# Mutating a nanobody against an HTH arsR-type domain-containing protein

Target, an HTH arsR-type domain-containing protein: MKTHTAPQKIDVDAIHKALANPLRREILGWLKNPSEHFSDQDFPLDYGVCAGKFEGRCGLSQSTVSVHLAALQRAGLVTSKRVGQWVFFKRNEAVIQAFIEHLNAEF

Starting nanobody, numbered sequentially rather than by an antibody scheme: QLQLVESGGGLVQAGGSLRLSCTASGSSLAMGWFRQGPGKEREFVAVITTKGGSTYYVDSVKGRFTISRDNAKNTLYLQMNSLKSEDTAVYYCAAYAVEGGFLVIYWGKGTRVTVSS

Co-folded model of the target and the binder:
């Protein structure tokens, strides 16, 4: 529901730090169009992308991928949803848009 | 595609100063500096927004580094004072833009800064 008019709070420093890493930037890009990158997921992409799908795409260990997903989540750039034993990730579009608006702001 | 060209890196003694420059081929929402030290992950250093001129710095450089820009020349600067050995890194110019609804960061090739003790 989009009735809230209060400014989205963001942690600007955490966002800049999170975006320094190229894998984290690729993850955000993939999550913009998940059907193009994760069409083999058994669960609906409406839930988001299952954490295990990033491991397969990156060729990296679960622990390495988990560190990057946690960093994105701490910066607020992604959200997660647990369904049963599975965790699904989405871009946090409200935070991303607020960050873009912050960069584009005039005094 | 936005192109970024850095200059001004070099060898300097601890306590010394350097000024980095970056010329951009076009406009962006913000420009900044990141650095990558030996064996380390690339880290945020400083950013300045294009319209508002708001500046943000990593804590380790506050009071020592100053980011600024010349809008007429489309050039970004980083004044680095009181340099320490831990400032040794390749410094990358970055530009934040939006393309097709995506936040995109363009990167320069980097300029090396070596701080000798």

The structures and outcomes described here are computed predictions, plausible but untested by experiment.

## Step 1: Isoleucine in place of Val98

The binder's Val98 rests against the target's Ile100, and isoleucine lengthens it by one carbon. Relative to the starting design, our first baseline, the mutant probably binds far worse. The model cannot place it reliably on the target. The chemistry is nearly unchanged, so I suspect a snug fit with no room for extra bulk. Valine stays.

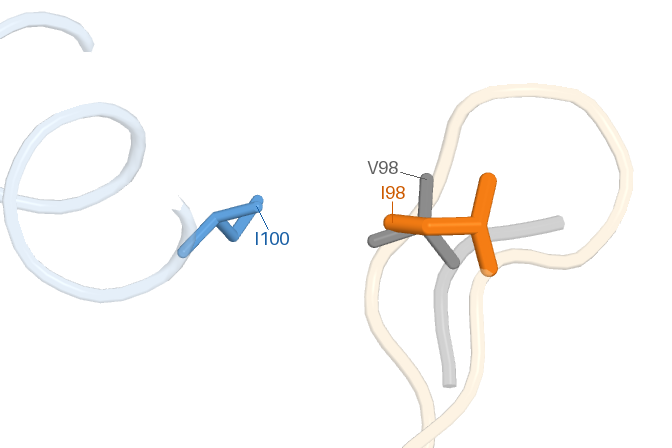
Isoleucine (orange) in place of Val98 (gray), overlaid on the baseline pose, with the target's Ile100 in blue. Each close-up shows one of several predicted models, with close polar atoms joined by dashes; the description keeps to bonds found in a majority of the models.

## Step 2: Valine in place of Ser54

The binder's Ser54 only grazes Phe107, the target's last residue. My read on valine here is a probable gain in affinity. The valine itself finds no lasting partner. Elsewhere, the binder's Phe44 picks up the target's Lys17, while the binder's Arg42 comes near the like-charged Arg25 of the target. These contacts do not clearly explain the gain, which may be indirect. The Val54 design becomes the baseline.

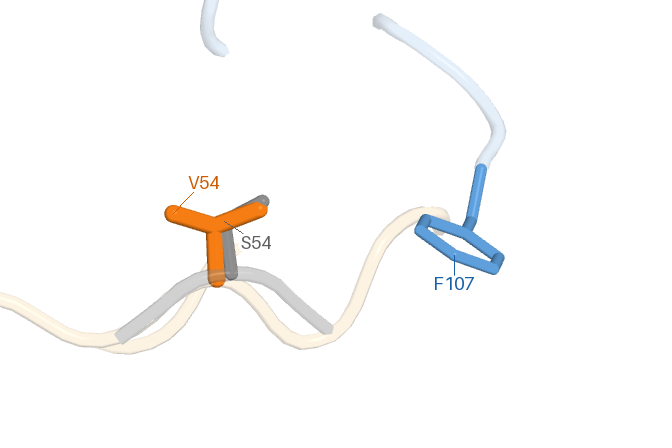
Valine in place of Ser54, with the target's Phe107.

## Step 3: Asparagine in place of Leu103

The binder's Leu103 lies against Phe99 and Ile100 on a target helix. If asparagine is introduced, the prediction is severely impaired binding. No dependable pose emerges. A short polar amide would probably cover these hydrophobic residues poorly, and would give up water without finding hydrogen bonds in return. Leucine is kept.

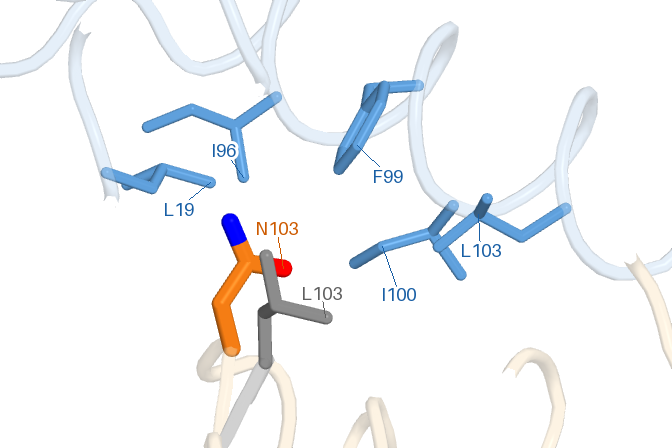
Asparagine in place of the binder's Leu103, overlaid on the baseline pose, with the target's Leu19, Ile96, Phe99, Ile100 and Leu103.

## Step 4: Arginine in place of Gly52

Here arginine replaces the binder's Gly52, whose backbone hydrogen-bonds to the backbone of the target's Ala105. Predicted binding is essentially unaffected. The backbone bond goes, but the arginine hydrogen-bonds to the target's His102 and lies along its Ala105, Glu106 and Phe107. The binder's Lys51 also gains a salt bridge to that glutamate. The new contacts may simply repay the lost one, and the baseline keeps glycine.

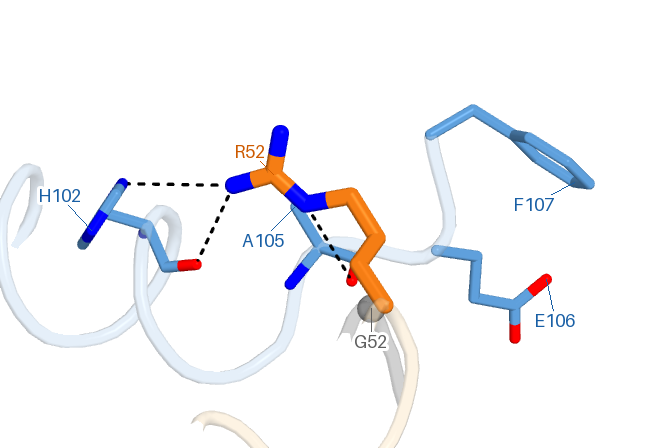
Arginine in place of Gly52, with the target's His102, Ala105, Glu106 and Phe107.

## Step 5: Isoleucine in place of Val98, with Val54 present

The binder's Val98 still touches the target's Ile100, and isoleucine is now tried on the Val54 baseline. With this mutation, the modelled interaction is badly undermined. Again the complex has no trustworthy arrangement, which suggests a local problem of fit that Val54 does nothing to relieve. The mutation is dropped.

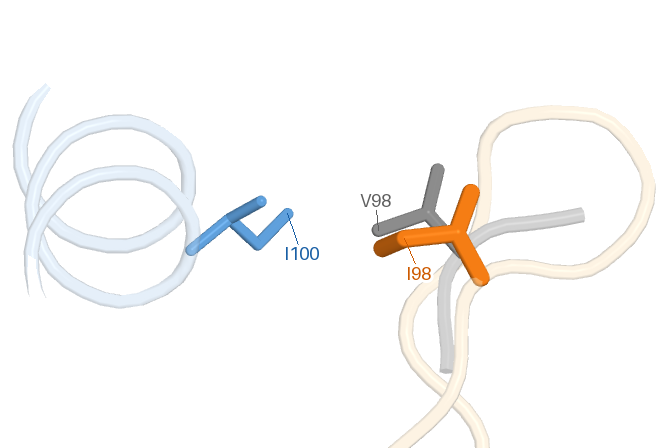
Isoleucine in place of Val98, with the target's Ile100.

## Step 6: Isoleucine in place of Thr49

The binder's Thr49 sits against the target's Leu103. Isoleucine keeps the branched shape but trades the hydroxyl for an ethyl group. Against the baseline, predicted binding comes out far worse, and the binder's position becomes uncertain. A greasier residue might seem a natural partner for leucine, but the added size or the missing hydroxyl presumably matters more. Threonine remains.

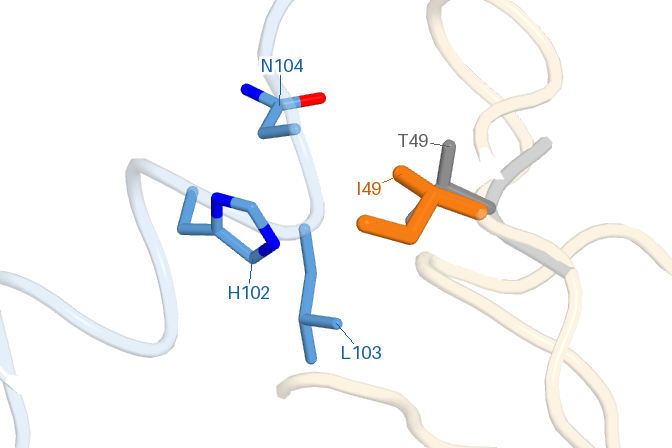
Isoleucine in place of Thr49, overlaid on the baseline pose, with the target's His102, Leu103 and Asn104.

## Step 7: Glutamine in place of Leu103

This mutation puts glutamine where the binder's Leu103 meets the target's Phe99 and Ile100. Compared with the baseline, it probably binds far worse. The model settles on no convincing complex. Glutamine reaches farther than asparagine yet fares as badly, which points to polarity as the likely trouble on this hydrophobic patch. Leucine stays.

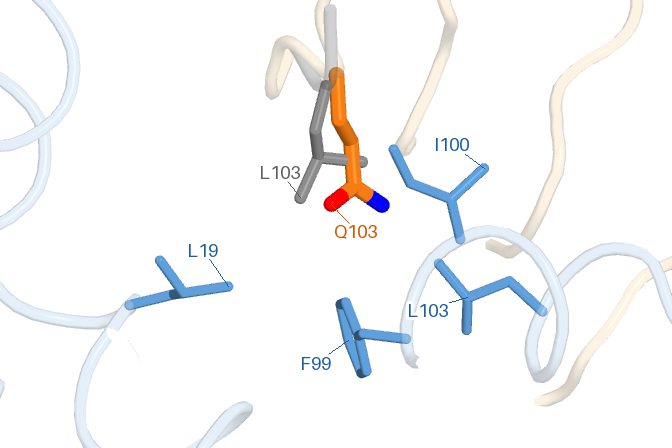
Glutamine in place of the binder's Leu103, overlaid on the baseline pose, with the target's Leu19, Phe99, Ile100 and Leu103.

## Step 8: Threonine in place of Lys51

The binder's Lys51 runs alongside the target's Asn104 and Glu106 and hydrogen-bonds to the asparagine. I read threonine here as a probable large loss of affinity. There is no reliable pose to inspect, but a short, neutral side chain would plausibly lose both the reach to Asn104 and the attraction to the acidic tail. Lysine is retained.

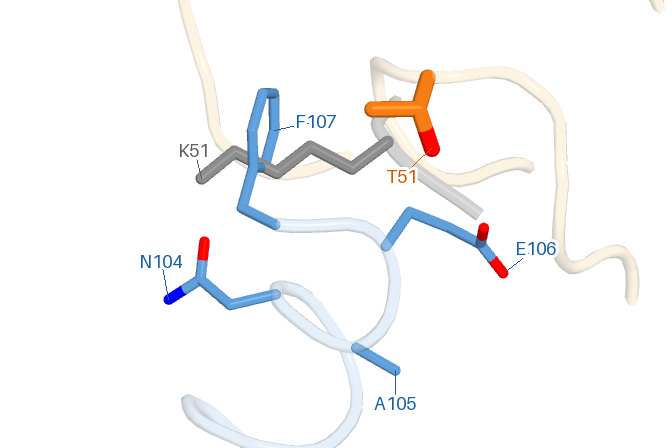
Threonine in place of Lys51, with the target's Asn104, Ala105, Glu106 and Phe107.

## Step 9: Serine in place of Lys51

Serine offers a small, unbranched alternative where the binder's Lys51 meets the target's Asn104 and Glu106. If it goes in, binding is expected to suffer greatly. This mutant also lacks a well-defined placement. Threonine's branching is therefore unlikely to be the whole story, since both replacements remove length and charge. The baseline is unchanged.

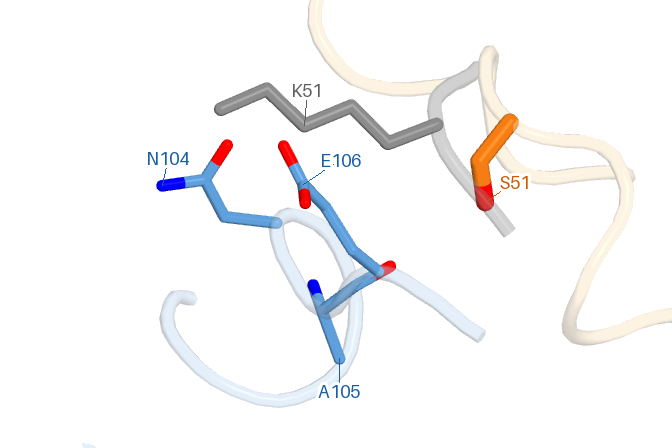
Serine in place of Lys51, overlaid on the baseline pose, with the target's Asn104, Ala105 and Glu106.

## Step 10: Aspartate in place of Val47

Here aspartate replaces the binder's Val47, which touches His16 on a helix near the target's N terminus. Predicted binding is sharply diminished, with no credible pose. Aspartate can pair with histidine, but the binder's Phe44 and Tyr96 also gather around this one, and a charge in such sheltered surroundings probably costs too much to strip of water. Valine is kept.

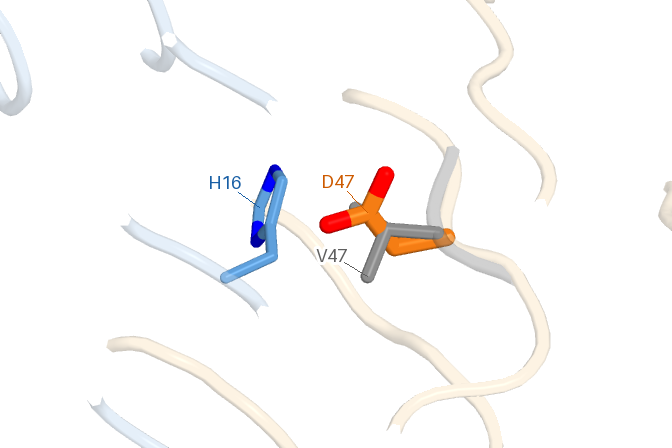
Aspartate in place of Val47, overlaid on the baseline pose, with the target's His16.

## Step 11: Glutamine in place of Leu29

The binder's Leu29 leans on the target's Leu103 and Asn104, at the end of a helix. With glutamine there, the computed interaction is greatly weakened. The model no longer seats the binder with any certainty. The likely cost is the leucine-to-leucine contact, which a polar amide would replace poorly. Leu29 stays.

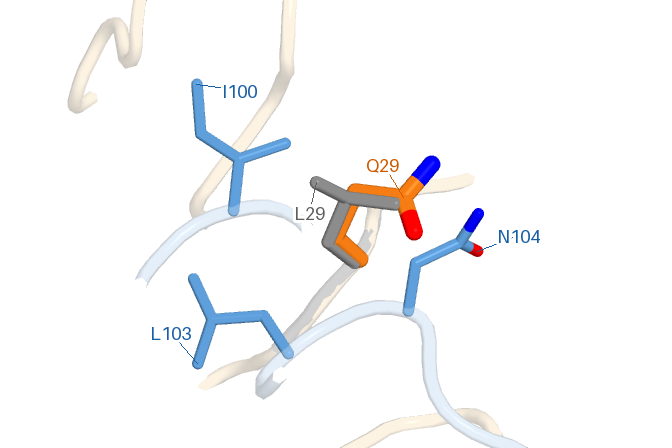
Glutamine in place of Leu29, overlaid on the baseline pose, with the target's Ile100, Leu103 and Asn104.

## Step 12: Arginine in place of Lys51

Arginine puts a broad guanidinium group where the binder's Lys51 contacts the target's Asn104 and Glu106. Set against the baseline, predicted binding is about equivalent. The arginine still lies against both residues, losing the hydrogen bond to Asn104 but forming a salt bridge with Glu106. This suggests that length and positive charge matter more than that particular hydrogen bond. With no clear gain, lysine stays.

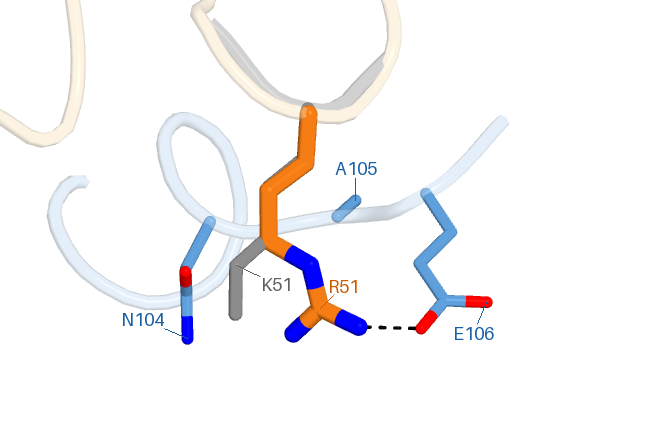
Arginine in place of Lys51, with the target's Asn104, Ala105 and Glu106.

## Step 13: Methionine in place of Val98

Methionine brings a longer, flexible chain to the contact between the binder's Val98 and the target's Ile100. Relative to the baseline, it probably binds far worse. Its placement is unresolved. Branched and flexible hydrophobic replacements have now both fared badly, so a size limit is the simplest inference. Valine remains.

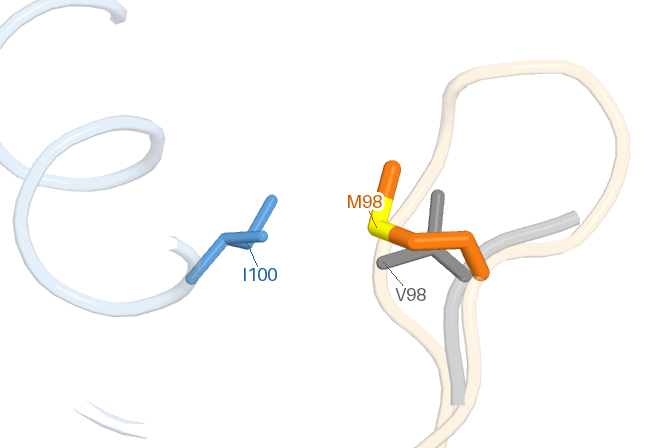
Methionine in place of Val98, overlaid on the baseline pose, with the target's Ile100.

## Step 14: Tyrosine in place of Lys51

An aromatic ring now replaces the binder's Lys51 beside the target's Asn104 and Glu106. My read on tyrosine is probably a steep drop in affinity. The model offers no firm binding mode. Tyrosine is large and can hydrogen-bond, but it is stiff and neutral, so size apparently cannot stand in for a flexible, positive side chain. It is not carried forward.

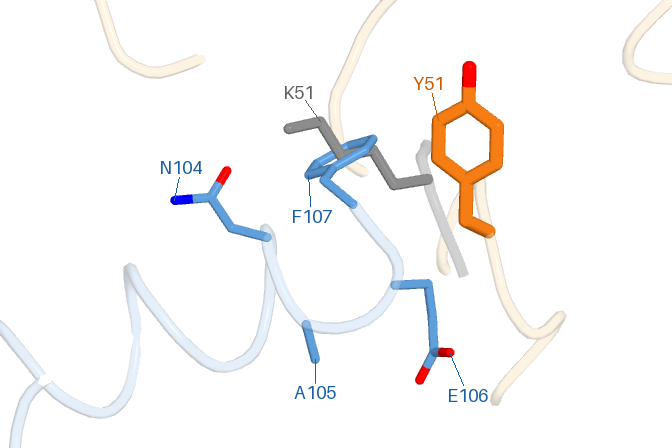
Tyrosine in place of Lys51, with the target's Asn104, Ala105, Glu106 and Phe107.

## Step 15: Phenylalanine in place of Tyr56

The binder's Tyr56 contacts the target's Val12, His16 and His102, and hydrogen-bonds to His102. If phenylalanine is introduced, removing only the hydroxyl, the predicted verdict is a major impairment. No pose is secure enough to read contacts from. Perhaps a bulky ring is a liability beside these histidines once it has no polar group to offer them. The baseline is unchanged.

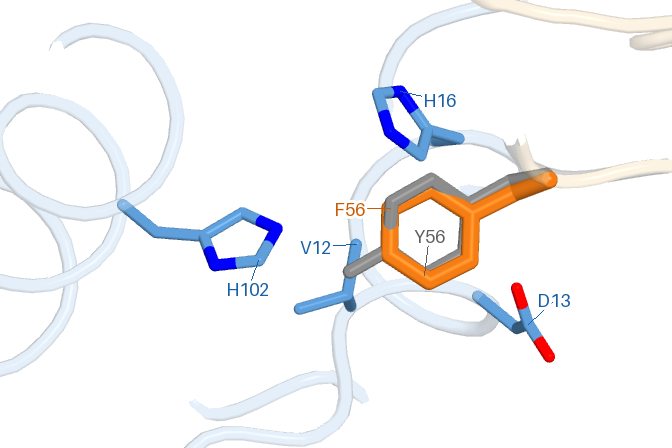
Phenylalanine in place of Tyr56, overlaid on the baseline pose, with the target's Val12, Asp13, His16 and His102.

## Step 16: Serine in place of Gly52

Here serine is tried at the binder's Gly52, the backbone partner of the target's Ala105. Predicted binding is diminished. Serine still hydrogen-bonds to the Ala105 backbone, but the main-chain pairing is gone. The binder's Arg42 also leaves the vicinity of the target's Arg25, evidently without making up for it. A side chain here may disturb the backbone fit, and serine lacks arginine's compensating contacts. Glycine stays.

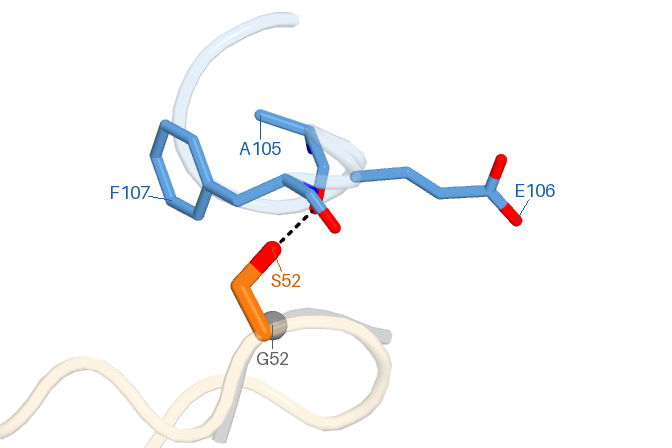
Serine in place of Gly52, with the target's Ala105, Glu106 and Phe107.

## Step 17: Serine in place of Tyr56

Serine removes the ring that the binder's Tyr56 sets against the target's Val12, His16 and His102. With this mutation, the modelled interaction is reinforced. Serine merely brushes the target's Val12, Asp13 and His16, and the His102 hydrogen bond is lost. The binder's Arg42 no longer sits near the target's Arg25, but that also happened in the previous step, so the contacts do not readily explain the gain.

One reading is that a ring here needs its hydrogen bond to pay its way, whereas a small polar residue avoids the cost altogether. Ser56 joins Val54 in the baseline.

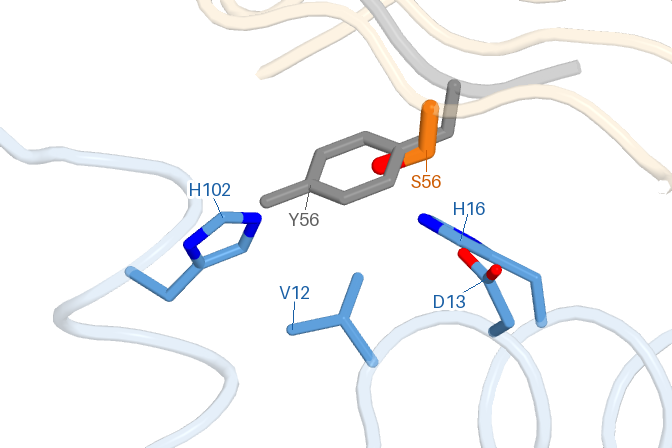
Serine in place of Tyr56, with the target's Val12, Asp13, His16 and His102.

## Step 18: Aspartate in place of Phe102

The binder's Phe102 lies against the target's Lys32, and aspartate swaps its ring for a negative charge. Against the baseline, predicted binding comes out better. Aspartate keeps the Lys32 contact and forms a salt bridge with the target's Arg91, while the backbone of the binder's Gly101 gains a hydrogen bond to the target's Gln97.

There are possible costs: the aspartate is near the target's Glu93, and the binder's Arg42 is back beside the target's Arg25. The match to the basic residues seems to outweigh them, and Asp102 is kept.

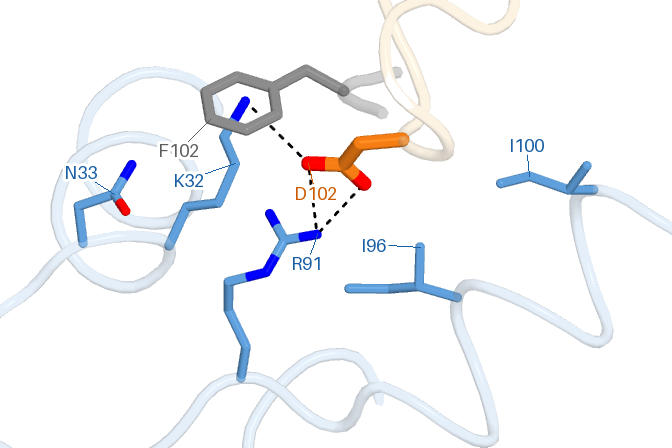
Aspartate in place of Phe102, with the target's Lys32, Asn33, Arg91, Ile96 and Ile100.

## Val54, Ser56 and Asp102 together

The best design carries valine in place of Ser54, serine in place of Tyr56 and aspartate in place of Phe102. It is predicted to bind far better than the starting nanobody, and its interface is modelled with confidence.

Its sequence: QLQLVESGGGLVQAGGSLRLSCTASGSSLAMGWFRQGPGKEREFVAVITTKGGVTSYVDSVKGRFTISRDNAKNTLYLQMNSLKSEDTAVYYCAAYAVEGGDLVIYWGKGTRVTVSS

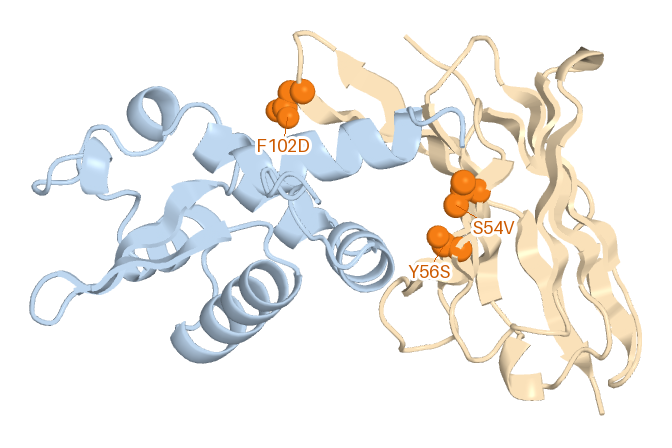
The whole final complex, with the target in pale blue, the binder in pale orange and the side chains that differ from the start as orange spheres.

The predictions favor a closely fitted, largely hydrophobic center. Along the target's C-terminal helix, they favor leucine at binder position 103 against Phe99 and Ile100, valine at 98 against Ile100, and leucine at 29 and threonine at 49 against the target's Leu103. At the target's His16, they favor nonpolar valine at binder position 47. The binder's Tyr96 spans both regions, though it was never varied.

Around that center, they favor complementary charge: lysine or arginine at binder position 51 near the target's Glu106, and aspartate at 102 by the target's Lys32 and Arg91. Glycine at binder position 52 preserves the backbone pairing with the target's tail, with arginine about as good. Valine at 54 and serine at 56 are preferred despite making little or no contact.

The changes they argue against in the binder are polar or charged replacements at 29, 47 and 103, extra bulk at 49 and 98, neutral residues at 51, serine at 52, and a ring without its hydroxyl at 56.